The target is an F5/8 type C domain-containing protein from the Bacteroidota/Chlorobiota group.

Target sequence: MAMIWELVRNWNMQNRWESRWIPFEFEEKNFGNKSFYNAVCIEFVWEDVSGTLNGKISFRVSNNQKTYRVLKEIDVNSENNRTNSYFLNIFYPSFQFFKVVYEPNGIANGRLSVGVLFK

Starting minibinder sequence: KLLFTKTEYKIFKAVKELAKKHPGASFEEIKKMVGKKFPDEDPEYYAQLIQLYLNNPDPDPVVINTD

This is the structural model for those sequences.
Amino acid sequence: MAMIWELVRNWNMQNRWESRWIPFEFEEKNFGNKSFYNAVCIEFVWEDVSGTLNGKISFRVSNNQKTYRVLKEIDVNSENNRTNSYFLNIFYPSFQFFKVVYEPNGIANGRLSVGVLFK
Amino acid sequence: KLLFTKTEYKIFKAVKELAKKHPGASFEEIKKMVGKKFPDEDPEYYAQLIQLYLNNPDPDPVVINTD
């Protein structure tokens, strides 16, 4: 069974957060018949968010850790969804690295957790 | 488990050690000490690792190689 690993847990959403560049594939020394991972699943969870409607999470990809492309931006602030989640599946990733960047903009409270699952 | 790159974990452990050595130290005092140990690192980045430590002092780490 694949393990869920957290990039950040209960982060204070008044503050900006970004991960390091994370490889889509880890160094693997398994000589068995296991396939490489077919998908990378990222779950973004925010809880008890308050403030204005402008927090953003960007999911970025890169092959060299210097230049990047934003594959997805997620709006955190919904007036009606102070606690919510977003689940992003990347099937057969053709990029080497990803990064998650969270930018508050008027967020007064909230806790962000980001998990990653390699399938 | 909390996922770290090798560099992240190296800095996180230094934060933990400094916080234990200096239990009354402020956030800014710890940040200055970390800056002395890692002069090539972005202060905004290791400030965020200090906050991570304060929220998760015993993270059960998984460390990966990003090289």
């Amino acid at each position: 069974m694949a393990m869920i690993w957290e990039l950040v847990r209960n982060w204070n959403m008044q503050n900006r957060w970004e991960s390091r560049w994370i490889p889509f594939e880890f160094e693997e020394k398994n000589f068995g018949n296991k396939s490489f991972y077919n998908a990378v699943c990222i779950e973004f969870v925010w809880e008890d968010v308050s403030g204005t409607l402008n927090g953003k999470i960007s999911f970025r990809v890169s092959n060299n850790q210097k230049t990047y492309r934003v594959l997805k931006e997620i709006d955190v602030n919904s007036e009606n969804n102070r606690t919510n989640s977003y689940f992003l599946n990347i099937f057969y990733p053709s990029f080497q690295f990803f990064k998650v960047v969270y930018e508050p903009n008027g967020i007064a409270n909230g806790r962000l957790s980001v998990g990653v699952l390699f399938k | 488990k909390l996922l770290f790159t090798k560099t992240e974990y190296k800095i996180f452990k230094a934060v933990k050690e400094l916080a234990k050595k200096h239990p009354g130290a402020s956030f800014e005092e710890i940040k200055k000490m970390v800056g002395k140990k890692f002069p090539d690192e972005d202060p905004e980045y290791y400030a965020q690792l200090i906050q991570l430590y304060l929220n998760n002092p015993d993270p059960d780490p998984v460390v990966i190689n990003t090289d």

All structures and outcomes described here are computational predictions, assessed at the binding interface rather than measured.

The first candidate combines K1N and Y45L and is predicted to be a large regression from the starting design. Binder Lys1 originally makes a backbone hydrogen bond with target Glu6, while Tyr45, in the binder's third helix, lies against target Arg20 and hydrogen-bonds to it. The candidate cannot be placed reliably on the target, and neither substitution can be blamed alone. The start remains the working design.

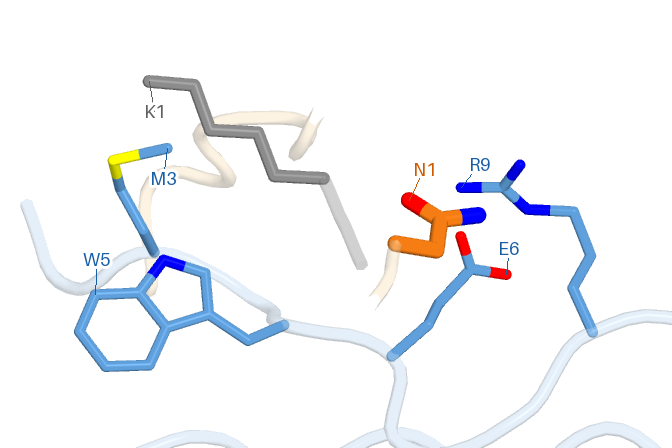
K1N laid onto the earlier pose, with the old side chain gray, the new one orange, and target Met3, Trp5, Glu6 and Arg9 blue. These views use one predicted model apiece and draw its polar contacts as dashes; a bond that most other predictions lack is treated as absent in the text.

In the binder's first strand, L2F boosts predicted binding. Leu2 touches target Glu6 and Val8, whereas Phe2 also reaches Leu7 and Arg9, and binder Leu52 gains contact with target Val8. The broad aromatic ring probably covers this target strand more fully. L2F enters the working design.

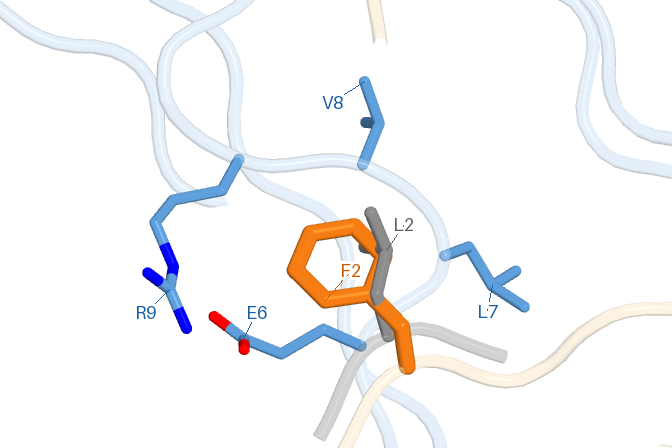
L2F beside target Glu6, Leu7, Val8 and Arg9.

With L3I, E41D, Y45E and V63Y, the predicted affinity falls sharply. In the working design, Leu3 nestles against target Trp5, Leu7 and Ile22, binder Glu41 and Tyr45 hold target Arg20, and binder Val63 pairs with target Lys29. Disturbing these separate anchors together may explain why no dependable binding mode emerges. The set is discarded.

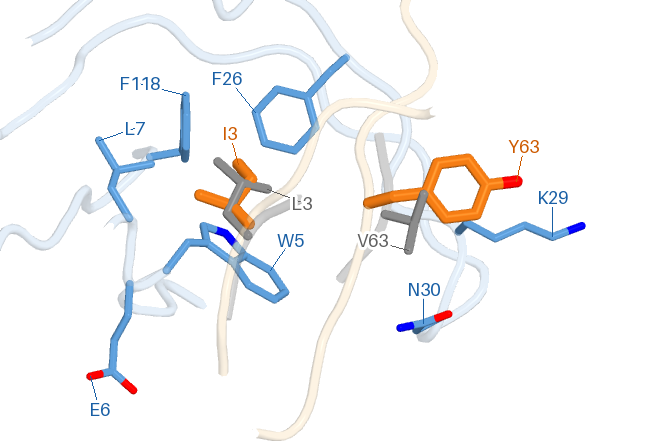
L3I and V63Y with target residues including Trp5, Leu7, Phe26 and Lys29.

According to the prediction, K1Q makes the binder about as good as before at holding the target. Gln1 keeps the hydrogen bond to target Glu6, a backbone interaction that needs no particular side chain. Binder Tyr45 loses its hydrogen bond to target Arg20 at no evident cost. The working design keeps Lys1.

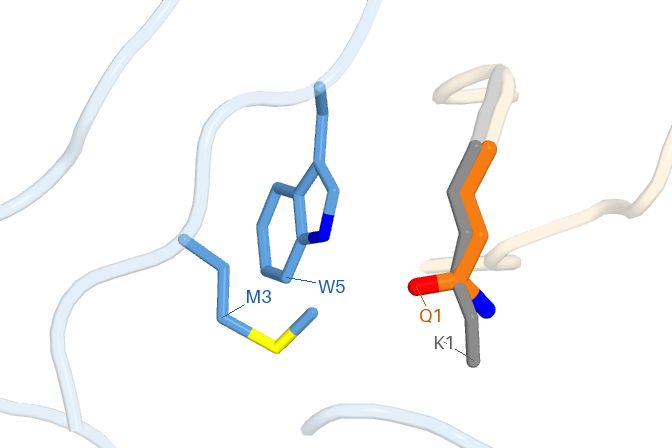
K1Q near target Met3 and Trp5.

The pair Y45I and N65D is computed to underperform the working design and is dropped. Ile45 rests against target Glu18 and Arg20 but has no hydroxyl for hydrogen bonding. In the binder's tail, Asp65 loses the backbone bond that Asn65 makes with target Glu27 and only grazes target Pro23. Binder Leu52 also leaves target Val8. Any of these losses could contribute.

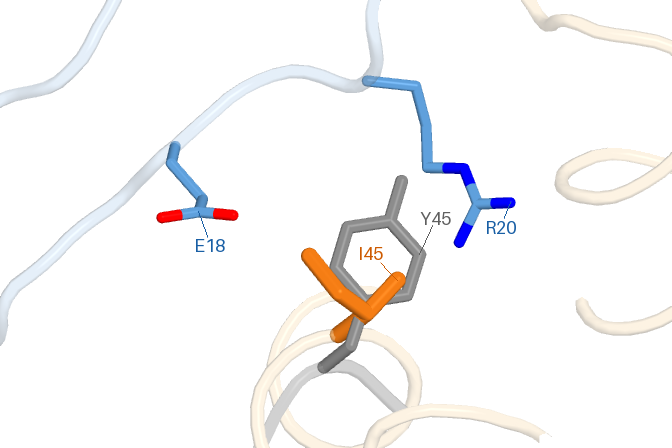
Y45I beside target Glu18 and Arg20.

V63A, in the binder's second strand, is a predicted regression. Val63 both leans on target Lys29 and hydrogen-bonds to it through the backbone, while Ala63 merely brushes target Glu28 and Lys29. Valine's branched side chain favors strand geometry and may support this pairing. New contacts from binder Lys1 to target Trp5 and binder Asn56 to target Arg9 do not compensate, so Val63 stays.

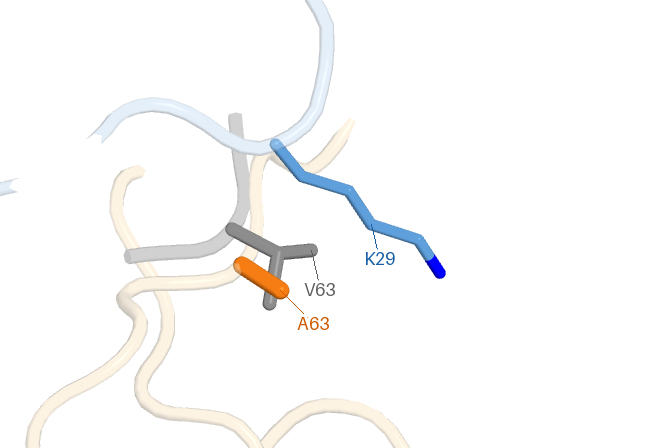
V63A beside target Lys29.

In this binder, Y45I with T66N reduces predicted binding. Asn66 sits more closely against target Pro23 than threonine does, but Ile45 scarcely reaches target Glu18 and Arg20, and binder Leu52 again loses target Val8. Both candidates carrying Ile45 have fared worse, which suggests, without isolating it, a cost to removing tyrosine. Neither substitution is kept.

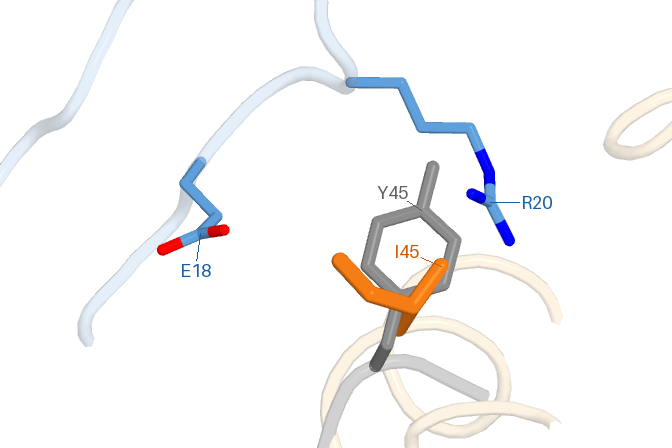
Y45I with target Glu18 and Arg20.

With T5L and L52Q, the modelled affinity rises. Leu5, in the binder's first strand, retains threonine's contact with target Arg20 and may better suit the hydrocarbon portion of that side chain. In the third helix, Gln52 meets target Trp11 in place of Val8. The gain comes even though target Arg20 loses its packing with binder Glu8 and its hydrogen bond with binder Tyr45. The credit cannot be divided, and both substitutions are carried forward.

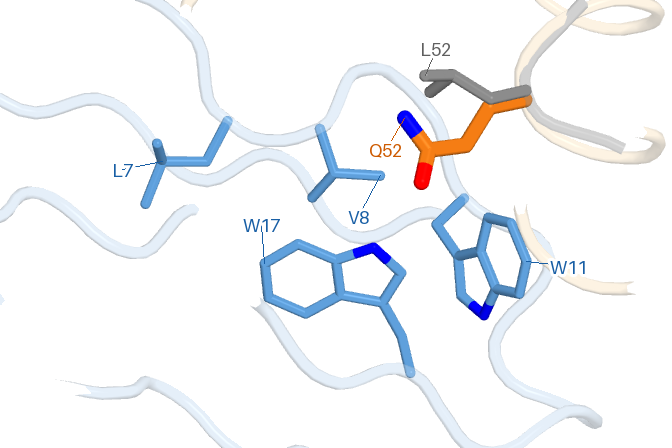
L52Q among target Leu7, Val8, Trp11 and Trp17.

According to the prediction, N56F and N65G leave the binder roughly no better or worse at holding the target. Both lie in loops. Phe56 turns a glancing contact with target Arg9 into packing, while Gly65 gives up faint contacts with target Pro23, Phe26 and Glu27. The effects may cancel, or both may be small. The working design is unchanged.

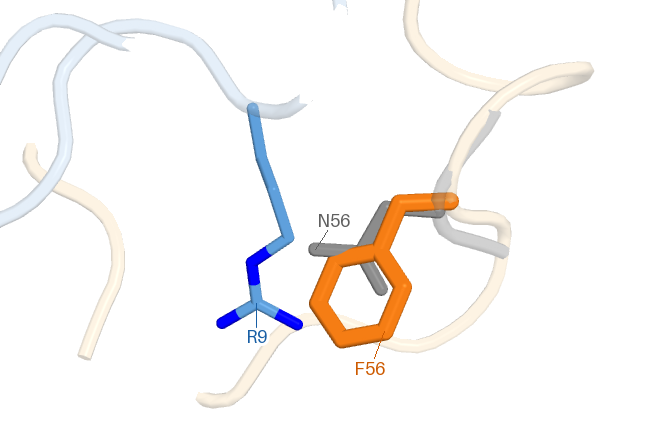
N56F beside target Arg9.

The set K1Q, P59M, N65D and T66N is predicted to outperform the working design. Gln1 preserves the backbone bond to target Glu6, and position 59 has no lasting target contact before or after. Asp65 gains a backbone bond with target Glu27 despite their like charges, and Asn66 settles against target Pro23. Elsewhere, binder Glu8 returns to target Arg20, and binder Gln52 touches target Val8 and bonds to the backbone of target Arg9. A better seated tail is a plausible cause, though no substitution is isolated. All four are adopted.

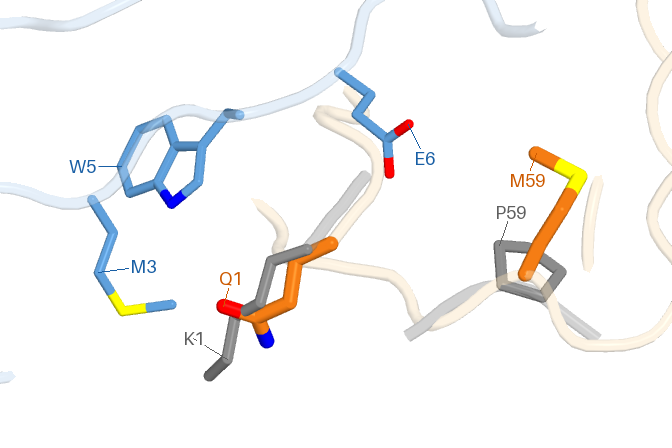
K1Q and P59M, with target Met3, Trp5 and Glu6.

The candidate carrying Q1L, L3Q, Y45R and D67E is a large predicted regression, with no trustworthy placement on the target. Gln3 puts a polar amide where leucine meets target Trp5, Leu7 and Ile22, and Arg45 puts a positive charge where tyrosine meets target Arg20. These seem likelier causes than the changes at the binder's ends, where Gln1 bonds through its backbone and Asp67 only skims target Lys34. None is retained.

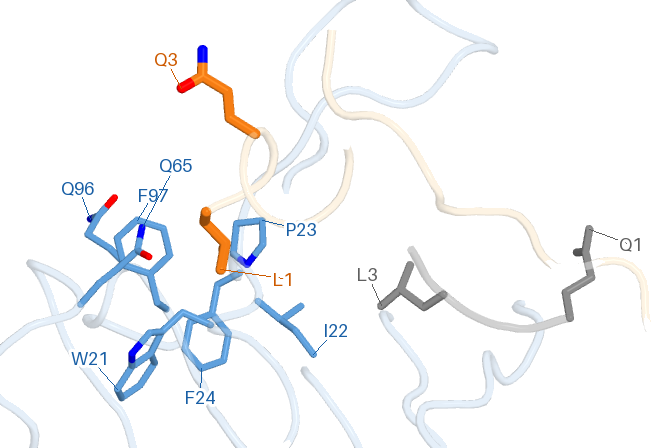
L3Q and Q1L laid onto the earlier pose, with target residues including Trp21, Ile22, Pro23 and Phe24.

In the binder's third helix, Y45N with Q52N greatly reduces predicted binding. The short asparagines may be unable to reproduce the contact of Tyr45 with target Arg20, or that of Gln52 with target Val8 and Arg9. The modelled complex is too uncertain to confirm this, and the pair is rejected.

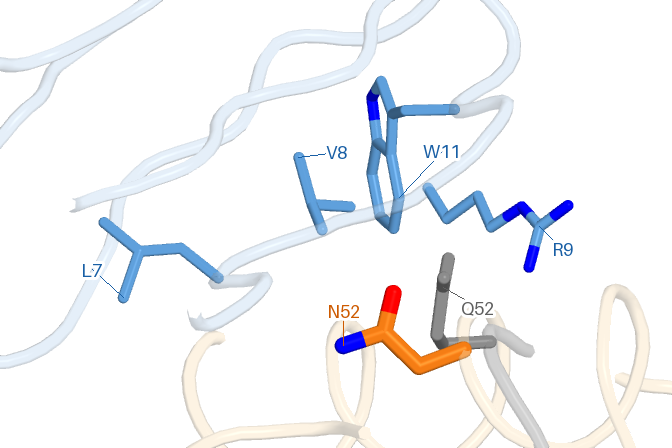
Q52N with target Leu7, Val8, Arg9 and Trp11.

With E44K, the expected affinity rises. Glu44, in the binder's third helix, hardly touches target Arg16. Lys44 lies along target Glu18 and forms a salt bridge with it, while neighboring binder Tyr45 gains packing with target Glu18 and hydrogen bonds to target Glu18 and Lys99. This network apparently outweighs the repulsion between the new lysine and nearby target Arg16. E44K joins the working design.

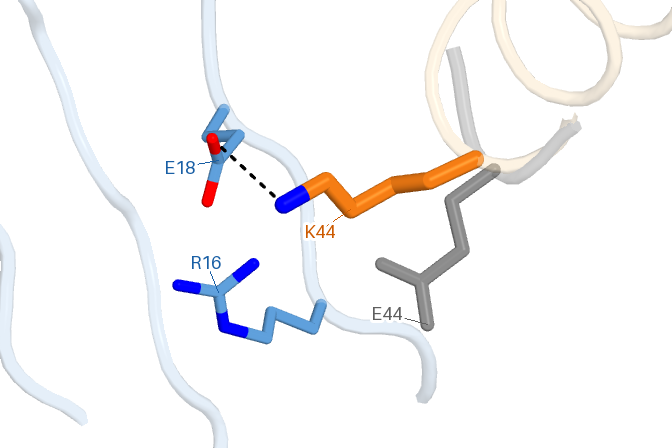
E44K near target Arg16 and Glu18.

According to the prediction, Y45I alone makes the binder worse at holding the target. Ile45 still touches target Arg20, but the packing with target Glu18 and the hydrogen bonds to Glu18 and Lys99 disappear. Binder Glu8 also loses its salt bridge to target Arg20, and binder Lys44 its packing with target Glu18. Hydrophobic bulk seems insufficient to replace a ring bearing a hydroxyl, and Tyr45 stays.

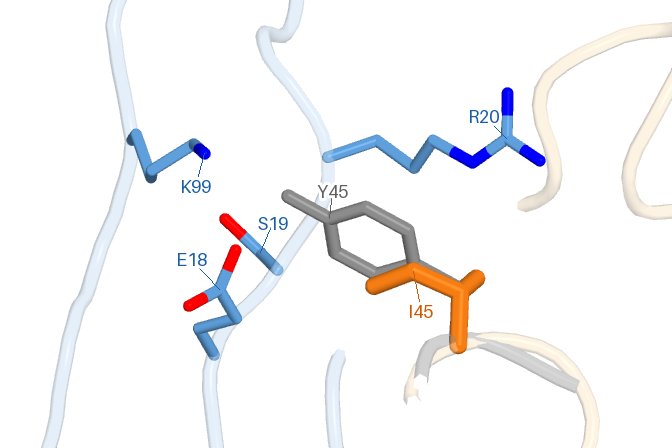
Y45I among target Glu18, Ser19, Arg20 and Lys99.

The set F2Q, E41F, Y45V and N66A is computed to underperform the working design by a wide margin and is set aside. It removes the ring covering target Glu6, Val8 and Arg9, a salt bridge to target Arg20, the tyrosine's hydrogen bonds and the side chain resting on target Pro23. No convincing complex is predicted, and the individual costs cannot be separated.

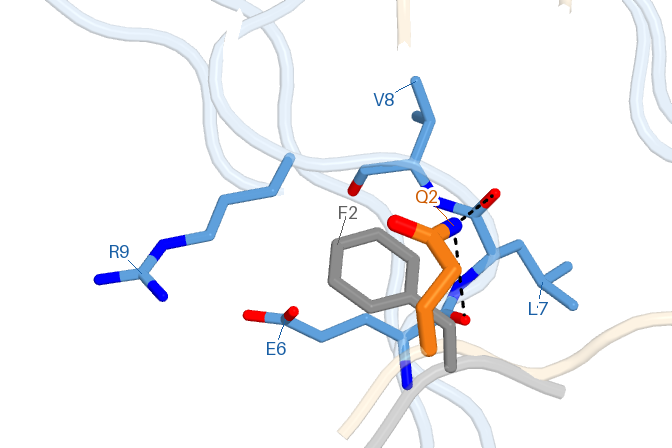
F2Q with target Glu6, Leu7, Val8 and Arg9.

Q52Y is predicted to be a large regression. Like Gln52, Tyr52 touches target Val8, and it adds packing with target Arg9 and a hydrogen bond to that residue's backbone. Binder Asn56 also bonds to target Arg9, but binder Phe2 loses target Val8. The bulky tyrosine may compete with Phe2 for this surface, although the contacts do not explain so large a drop. Gln52 is retained.

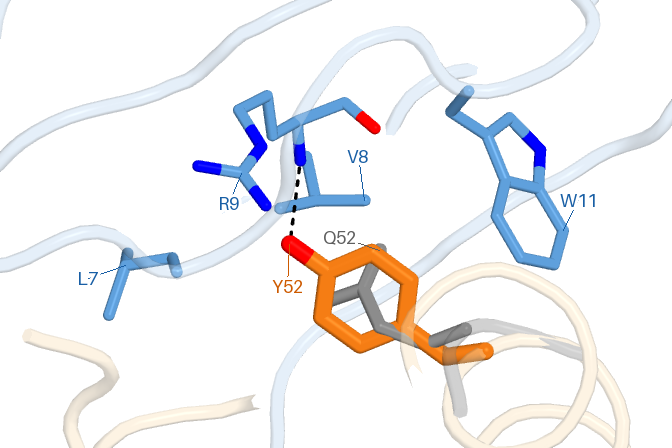
Q52Y among target Leu7, Val8, Arg9 and Trp11.

In this binder, F2V sharply reduces predicted binding. Where Phe2 spans target Glu6, Val8 and Arg9, Val2 only grazes target Glu6 and Leu7. Binder Leu3 also loses target Ile22, and binder Gln52 loses target Val8. Together with the earlier gain over leucine, this suggests that a large side chain here both covers the target strand and steadies nearby contacts. Phe2 remains.

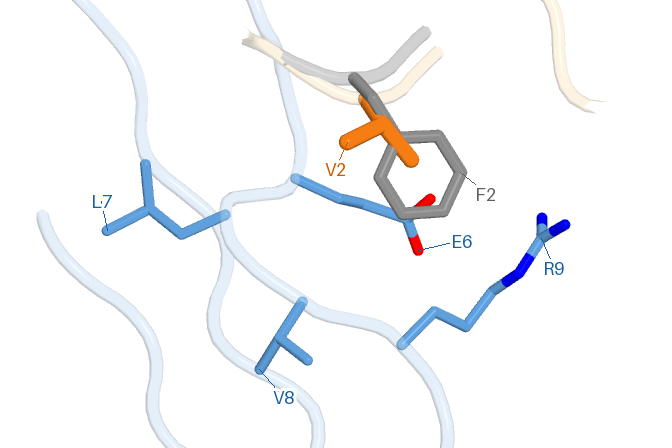
F2V beside target Glu6, Leu7, Val8 and Arg9.

With K31L, the predicted affinity stays about where it was. Position 31 lies in the binder's second helix, where neither lysine nor leucine makes a persistent target contact, which probably explains the indifference. The substitution is not adopted.

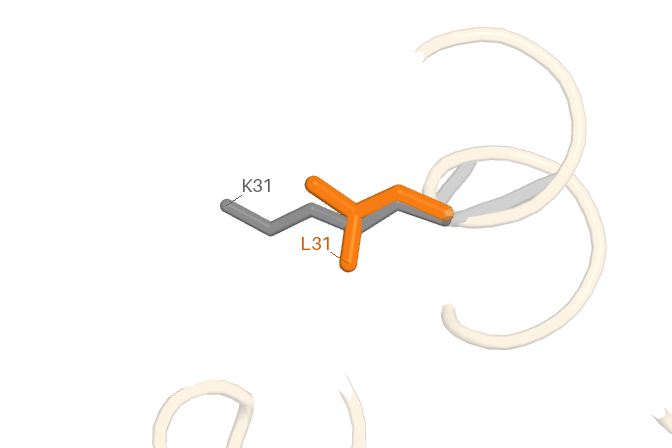
K31L, with no target residue close enough to be drawn.

According to the prediction, K44N and D65E make the binder worse at holding the target. Asn44 loses lysine's salt bridge and packing with target Glu18. Binder Tyr45 lets go of that glutamate too, and binder Glu8 loses its salt bridge to target Arg20, although binder Asn56 gains contact with target Arg9. Glu65 keeps the backbone bond to target Glu27, with their negative charges close together. Losing lysine seems the likelier cause, but D65E may contribute. Both are discarded.

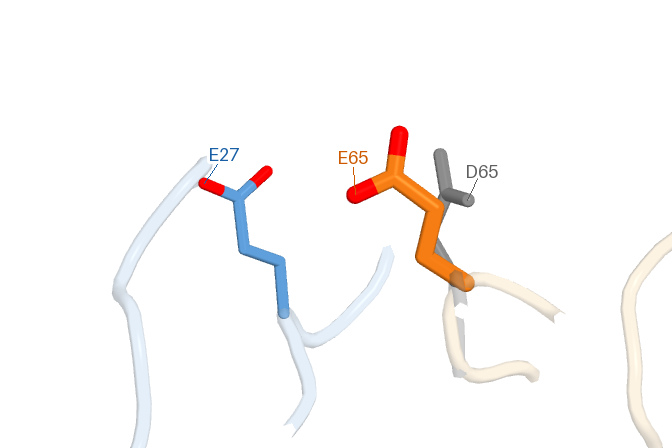
D65E beside target Glu27.

The best design overall carries K1Q, L2F, T5L, E44K, L52Q, P59M, N65D and T66N. Its interface is modelled with confidence, and it is predicted to bind far better than the start.

Final sequence: QFLFLKTEYKIFKAVKELAKKHPGASFEEIKKMVGKKFPDEDPKYYAQLIQQYLNNPDMDPVVIDND

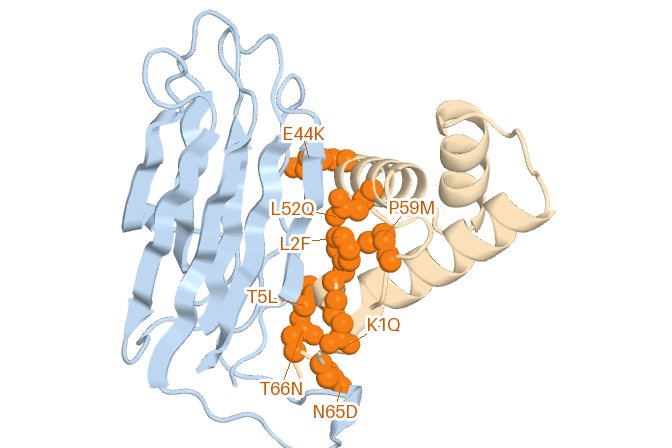
The final complex, with the target pale blue, the binder pale orange and side chains that differ from the start as orange spheres.

For this target, the predictions favor a binder whose first strand pairs with the backbone of target Glu6. Binder position 2 is best served by a large aromatic side chain over target Val8 and Arg9, with hydrophobic Leu3 against target Trp5, Leu7 and Ile22. In the third helix, they favor a positive Lys44 facing target Glu18 and a Tyr45 whose ring and hydroxyl link target Glu18, Arg20 and Lys99. Acidic binder Glu8 and Glu41 complement target Arg20, while binder Gln48 and Gln51 lie against target Trp11. Near the binder's end, Val63 and Asp65 pair with the backbones of target Lys29 and Glu27, and binder Ile64 and Asn66 cover target Pro23.

The predictions argue against smaller side chains at binder positions 2 and 63, against tyrosine in place of Gln52, and against replacing Tyr45, since every candidate that does so fares worse.